# Nanobody substitutions against a PD-(D/E)XK nuclease family protein

The surface this nanobody covers is a patch of beta strands and neighbouring proline-rich loops on a PD-(D/E)XK nuclease family protein from Methylobacterium oryzae. All structures and outcomes here are computed, not measured, with each effect judged by comparing predicted interfaces.

Target sequence: MALSGRVRAGGTDRVVQGRVDRLALTVDTVHLADFKTGRPPEPGAPLPEAEAGQIALYARLLAQIYPGRTIRPVLVWTSGPVLRALGPDDVAAALDRIGIEA

Starting nanobody: QVQLQESGGGLVQAGGSLRLSCAASGQNLSDYGFGWFRQAPGKEREFVALILRSVGYIYYADSVQGRFTISRDNAETTVYLQMNSLKPEDTAVYYCAAGYGVVSVNAEYYSYWGQGTQVTVSS

Predicted complex (target, then binder):
Amino acid sequence: MALSGRVRAGGTDRVVQGRVDRLALTVDTVHLADFKTGRPPEPGAPLPEAEAGQIALYARLLAQIYPGRTIRPVLVWTSGPVLRALGPDDVAAALDRIGIEA
Amino acid sequence: QVQLQESGGGLVQAGGSLRLSCAASGQNLSDYGFGWFRQAPGKEREFVALILRSVGYIYYADSVQGRFTISRDNAETTVYLQMNSLKPEDTAVYYCAAGYGVVSVNAEYYSYWGQGTQVTVSS
Repeated sequence: MALSGRVRAGGTDRVVQGRVDRLALTVDTVHLADFKTGRPPEPGAPLPEAEAGQIALYARLLAQIYPGRTIRPVLVWTSGPVLRALGPDDVAAALDRIGIEA
Repeated sequence: QVQLQESGGGLVQAGGSLRLSCAASGQNLSDYGFGWFRQAPGKEREFVALILRSVGYIYYADSVQGRFTISRDNAETTVYLQMNSLKPEDTAVYYCAAGYGVVSVNAEYYSYWGQGTQVTVSS
């Protein structure tokens, strides 16, 4: 599913575009999954920054599209499987690391 | 810190049913993924079932698919394993495990474990 929207970085608006692997909607929730074929993070490791940043951007865009719904992102490494859900603090930290303003 | 306590194990005849419970205590329990693992005498611990409710994901080992059901209560403090059509091969100590924001079939991803509950299925 293609997404497009605007975020603010370094005091300027930027257009962000991307594709979401899986999206499921309920009346109060948006479930967002991004599938990875590479090596999963080791047990206990922090969320990988590139993957976390990408899915956090998509979560930010989906929050703009579906105001009032809770966004629940998950990274899925298919080789495990290993599933890592991102909470609001994870999304905020990932966006901060890539310079996206709150 | 998460603490886990399994209960509901026991002796049951083949074809019977048992329901295991895993009582969880700690903060932010809704952020945790949970798994059930089991270990028979002389064997390695093996994956049984997992649930990551924040994203609605449930997965089962092939050996239990269609017979076992993992679930959580609405308060998110208890994880259940409903075991139907039990076989002698299901005899093991069953362990509940928790990982912050994570589930896997690989036990190493879970940081917290219960003490285990014995399930014995007689023929």

Numbering runs sequentially along each chain, without an antibody scheme. The binder's CDR2 and CDR3 loops lie against target strand residues Arg72, Val74 and Val82 to Ala85, and loop residues Pro41 to Pro43 and Pro81. Every substitution is in the binder, and each variant is compared with the parent, the best design so far.

## Ser54 to Gln

What does a longer polar side chain do in CDR2?

Result: Predicted affinity is about the same, so the parent stays. Ser54 only grazes target His31, Arg72 and Ala85, and glutamine merely brushes the first two. Binder Tyr59 gains contact with target Pro81, without evident benefit.

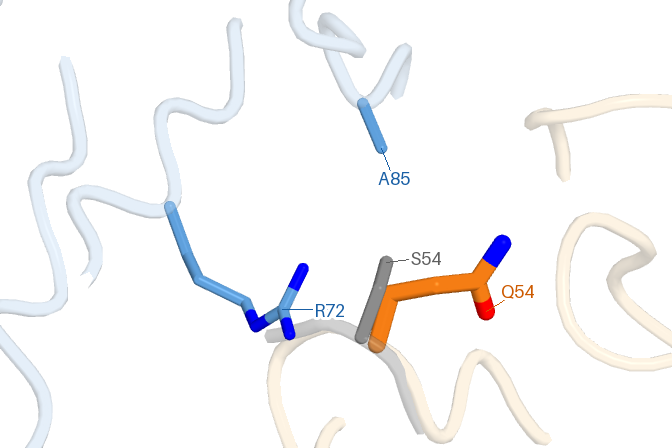
Ser54 to Gln near target Arg72 and Ala85, with the old side chain gray, the new one orange and target residues blue. Only one of the repeated predictions is pictured each time, with dashes for its possible hydrogen bonds; the text follows the consensus of the predictions, so the two can differ.

## Tyr57 to Phe

Does this CDR2 ring need its hydroxyl?

Result: The substitution is predicted to be tolerated, and the parent is unchanged. Both rings rest on target Leu83, suggesting that the nonpolar ring supplies the contact.

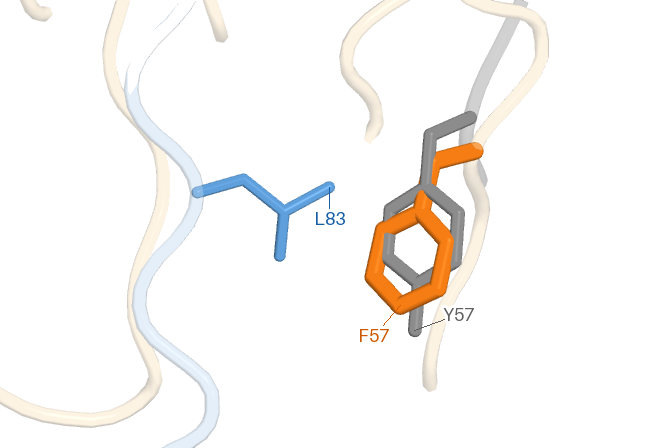
Tyr57 to Phe beside target Leu83.

## Leu52 to Phe

How does an aromatic ring compare with leucine in CDR2?

Result: Predicted affinity increases, and this variant becomes the parent. Leucine scarcely reaches target Leu83 and Ala85, whereas phenylalanine packs against both, probably covering this nonpolar patch more fully. Binder Tyr57 takes over from Val55 against target Val74, and binder Arg53 meets target Arg72 despite their like charges.

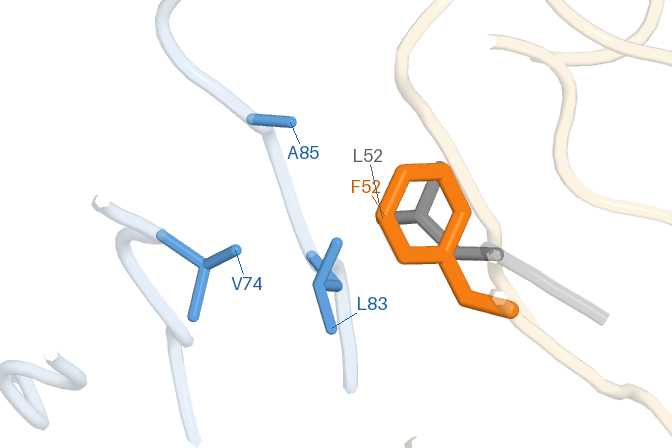
Leu52 to Phe with target Val74, Leu83 and Ala85.

## Tyr59 to Trp, Val105 to Phe and Tyr109 to Arg

What follows from two larger side chains and a new charge?

Result: Computed binding goes down sharply, with no reliable pose, and the parent stays. In the parent, Tyr59 and Val105 touch target Pro81. Tyr109 hydrogen-bonds to the backbone of target Pro41 and lies against Glu42, Pro43 and Val82. Crowding or loss of that ring could be responsible.

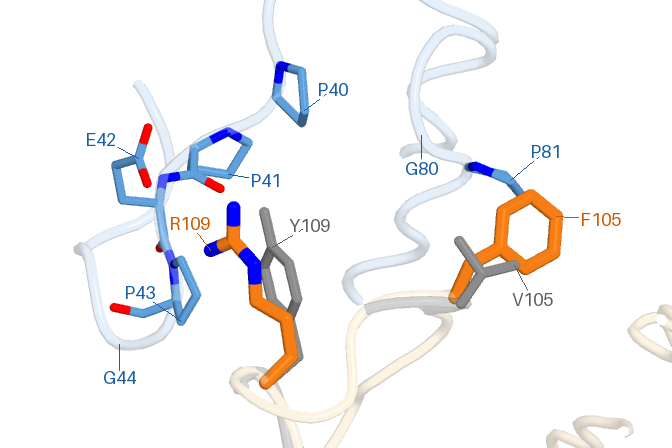
Tyr109 to Arg and Val105 to Phe, overlaid on the parent's pose near target Pro40 to Gly44 and Pro81.

## Tyr59 to Val, Val103 to Ala and Ser104 to Asn

What happens when two side chains shrink and a third grows?

Result: The modelled interface deteriorates greatly and has no trustworthy placement, so nothing is kept. The parent's Val103 packs against target Leu83 and pairs with its backbone. Ser104 hydrogen-bonds to the backbone of target Pro81 and touches Val82. These contacts and Tyr59's packing are disturbed together, so the cause is unresolved.

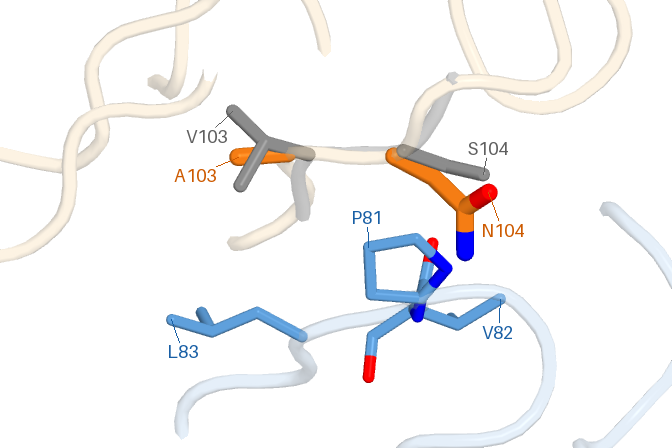
Ser104 to Asn and Val103 to Ala, overlaid on the parent's pose beside target Pro81, Val82 and Leu83.

## Gly101 to Leu and Val105 to Pro

How does CDR3 respond to less backbone freedom?

Result: Predicted affinity is far lower, the binder cannot be placed with confidence, and the parent remains. Its Gly101 makes a backbone hydrogen bond with target Ala85, while Val105 touches Pro81. Both substitutions restrict the backbone and might alter the loop's shape.

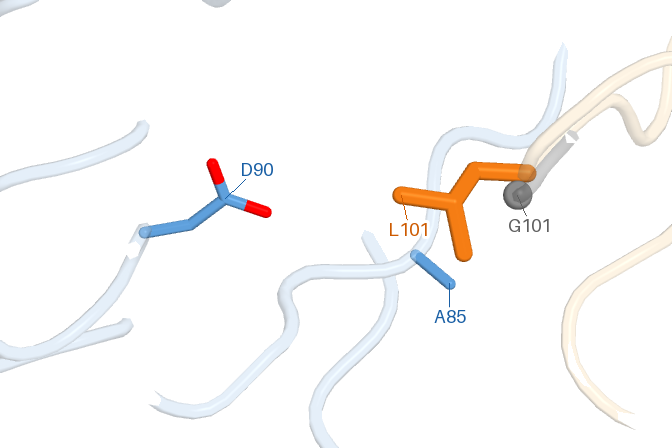
Gly101 to Leu, overlaid on the parent's pose near target Ala85 and Asp90.

## Val103 to Ile, Ser104 to Phe and Tyr109 to Leu

What does a more hydrophobic CDR3 do?

Result: The set is predicted to be severely damaging, yields no dependable pose and is dropped. It removes the hydroxyls with which Ser104 and Tyr109 can bond to the target backbone. Phenylalanine may also be too bulky beside target Val82, though no substitution is isolated.

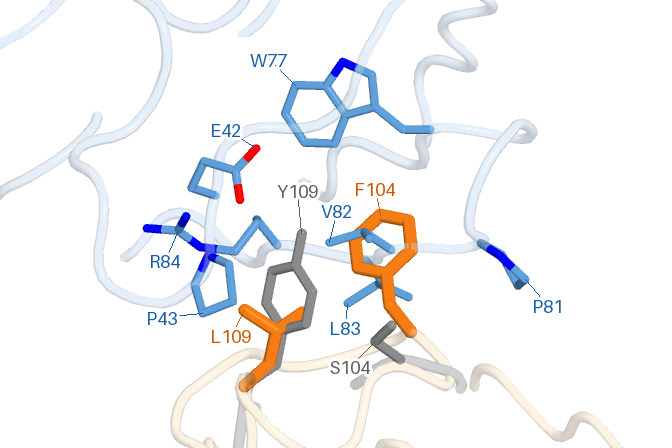
Ser104 to Phe and Tyr109 to Leu, overlaid on the parent's pose near target Glu42, Pro43 and Pro81 to Arg84.

## Ile58 to Thr

Does polarity matter at this CDR2 position?

Result: Computed binding holds about level, and the parent stays. Neither residue makes steady contact with the target. Binder Arg53 leaves target Arg72, and Val55 replaces Tyr57 against target Val74, with little net effect.

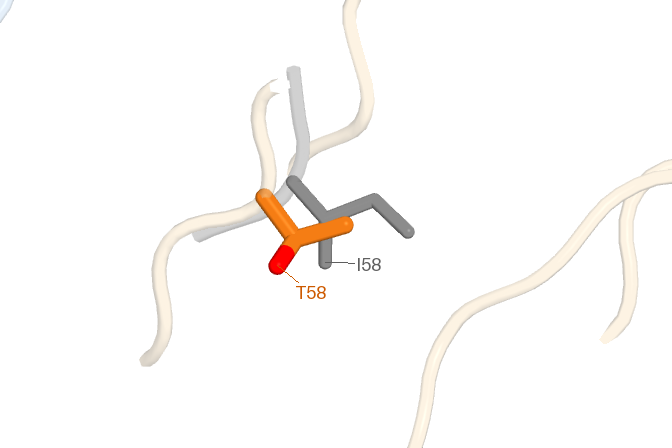
Ile58 to Thr, with no target residue close enough to draw.

## Gly101 to Leu, Val105 to Pro and Glu108 to Gly

What if a glycine accompanies the leucine and proline?

Result: Predicted affinity decreases steeply, again without a credible pose, so the parent is retained. The parent's Glu108 lies against target Pro43. Trading that contact for a flexible glycine does not rescue the other two substitutions.

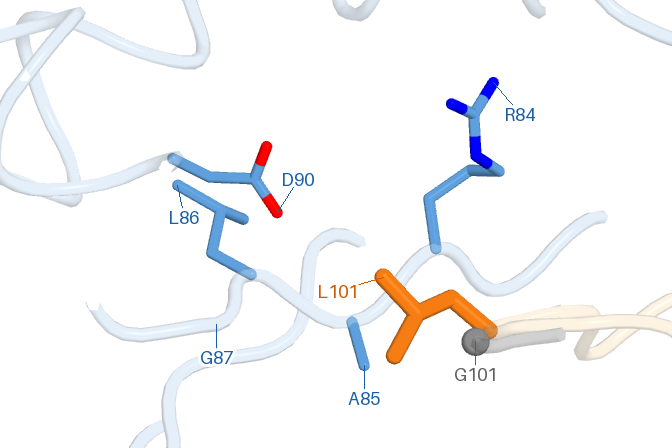
Gly101 to Leu, overlaid on the parent's pose near target Arg84 to Gly87 and Asp90.

## Ser104 to Asn

What does this CDR3 substitution do alone?

Result: Computed binding goes down drastically, no pose is reliable, and the parent stays. Serine's small hydroxyl group reaches the backbone of target Pro81 right beside Val82. Asparagine can also hydrogen-bond, but is probably too large for this spot. This substitution could suffice to explain the earlier loss in the variant containing it.

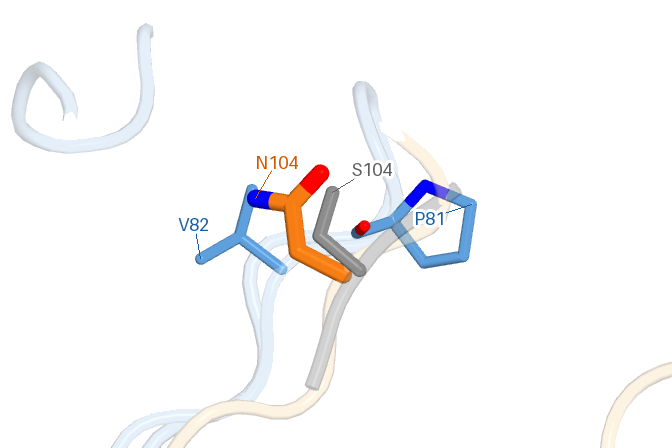
Ser104 to Asn, overlaid on the parent's pose beside target Pro81 and Val82.

## Gly101 to Leu and Glu108 to Gly

How does this pair fare without the proline?

Result: The modelled interface improves, making this variant the parent. Leu101 keeps the backbone bond to target Ala85 and adds packing against it, a plausible source of the gain, although the substitutions are not separated. Gly108 hardly touches target Pro43. Binder Val55 gains target His31, while Phe52 loses target Leu83. Since the same pair fares so poorly with Pro105, proline appears harmful in that setting.

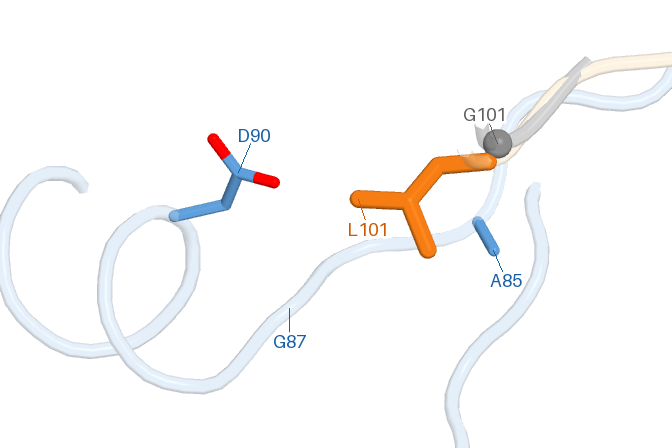
Gly101 to Leu with target Ala85, Gly87 and Asp90.

## Ile58 to Thr, Gly99 to Ala and Val105 to Pro

What does proline do with different companions?

Result: Predicted affinity is higher, and all three substitutions pass into the new parent. Pro105 packs against target Pro81, as valine does. Positions 58 and 99 have no steady target contact before or after, and binder Arg53 and Tyr57 lose their packing on target Arg72 and Val74, respectively. The contacts do not explain the gain. Ala99 or Thr58 may favor a loop shape that accommodates proline.

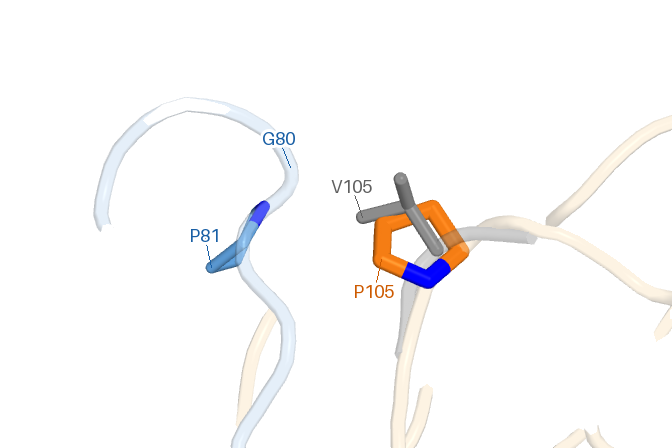
Val105 to Pro beside target Gly80 and Pro81.

## Leu29 to Phe and Arg53 to Ile

What do these hydrophobic replacements in CDR1 and CDR2 change?

Result: Predicted affinity barely moves, and the parent stays. Neither position holds a steady target contact, before or after. A salt bridge appears between binder Asp31 and target Arg72 without a clear advantage.

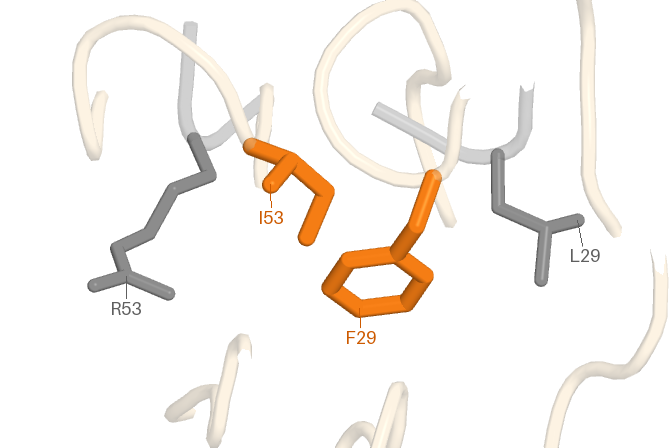
Arg53 to Ile and Leu29 to Phe, with no target residue close enough to draw.

## Val55 to Leu, Val103 to Phe and Tyr109 to His

How do two enlarged side chains and a smaller ring combine?

Result: The modelled interface deteriorates markedly, so the parent is kept. Leu55 retains target Val74 and adds His31, Phe103 keeps both kinds of contact with Leu83, and the Asp31 salt bridge appears. However, His109 touches only target Pro43, giving up Pro41, Glu42 and Val82, and binder Ser104 loses its bond to Pro81. These losses probably outweigh the additions.

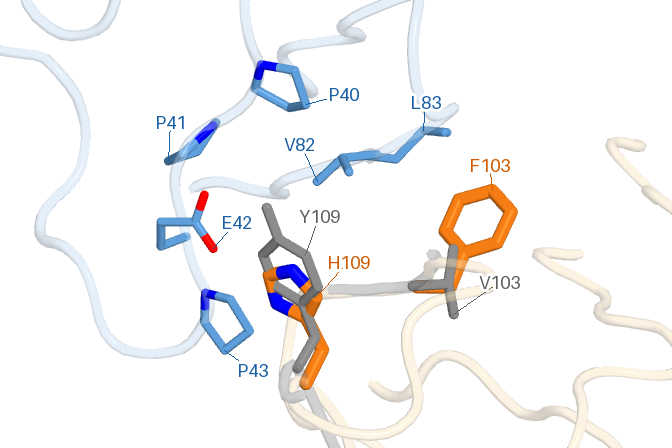
Tyr109 to His and Val103 to Phe with target Pro40 to Pro43, Val82 and Leu83.

## Tyr59 to Asn, Asn106 to His and Tyr109 to Phe

What happens when both tyrosines are replaced and a histidine is added?

Result: The combination is predicted to be tolerated, and the parent is unchanged. Phe109 loses the bond to target Pro41 but still covers Glu42, Pro43 and Val82. Position 59 largely releases target Pro81, while position 106 goes from brushing Pro43 to packing against it. The ring at 109 seems more important than its hydroxyl, though His106 may compensate.

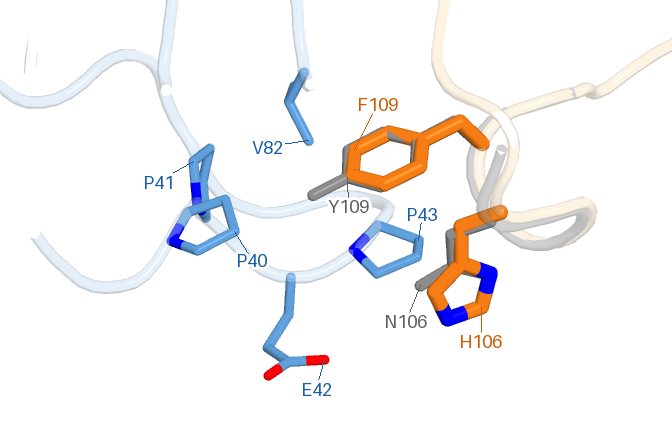
Tyr109 to Phe and Asn106 to His with target Pro40 to Pro43 and Val82.

## Val55 to Pro, Tyr57 to His and Tyr109 to Thr

What follows from a CDR2 proline and two smaller polar residues?

Result: Predicted affinity is much lower, with no convincing pose, and the parent stands. Its Val55 and Tyr57 cover target Val74 and Leu83, and threonine is probably too short to replace Tyr109's broad contact. Any of the three could contribute.

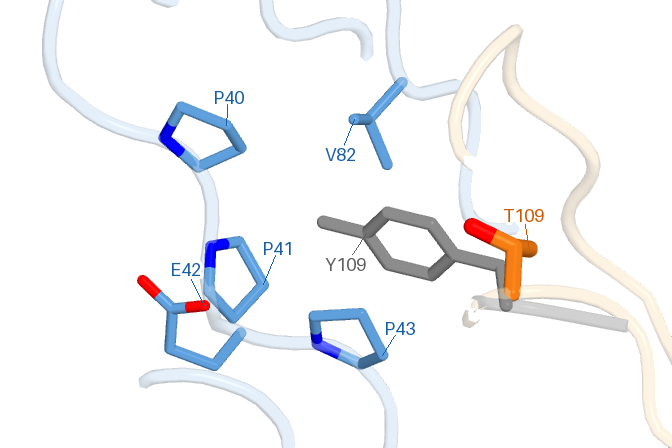
Tyr109 to Thr, overlaid on the parent's pose near target Pro40 to Pro43 and Val82.

## What this target wants from a binder

The best design carries Phe52, Thr58, Ala99, Leu101, Pro105 and Gly108. Its predicted affinity is far higher than the starting nanobody's, and its interface is modelled with confidence.

Final sequence: QVQLQESGGGLVQAGGSLRLSCAASGQNLSDYGFGWFRQAPGKEREFVALIFRSVGYTYYADSVQGRFTISRDNAETTVYLQMNSLKPEDTAVYYCAAAYLVVSPNAGYYSYWGQGTQVTVSS

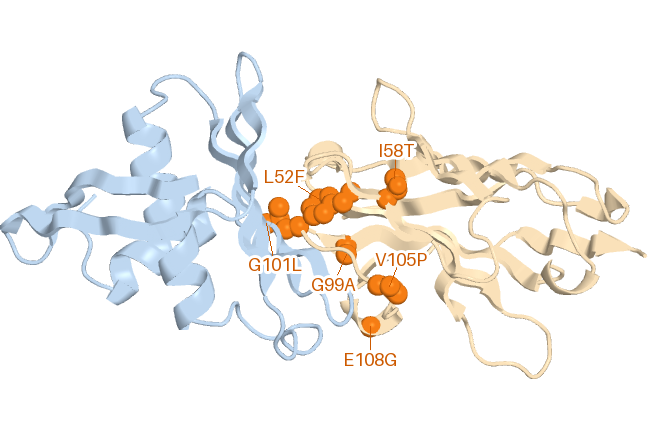
The final complex, with the target pale blue, the binder pale orange and side chains that differ from the start as orange spheres.

The predictions favor a CDR3 that pairs with the target's strand, with binder Leu101 and Val103 bonding to the backbones of target Ala85 and Leu83, and Val102 resting on Arg84. They favor small, hydroxyl-bearing Ser104 beside target Pro81, and tyrosine, or possibly phenylalanine, at 109 over target Glu42, Pro43 and Val82. In CDR2 they favor nonpolar cover: Phe52 on target Ala85, Val55 on Val74, and tyrosine or phenylalanine at 57 on Leu83.

The clearest thing to avoid is enlarging Ser104, where asparagine alone is predicted to be severely damaging. Every variant with Arg, Leu, His or Thr at 109 also fares poorly in the models, though always alongside other substitutions. Pro105 depends on its context, and is favored only together with Thr58 and Ala99 in a binder that already has Leu101 and Gly108.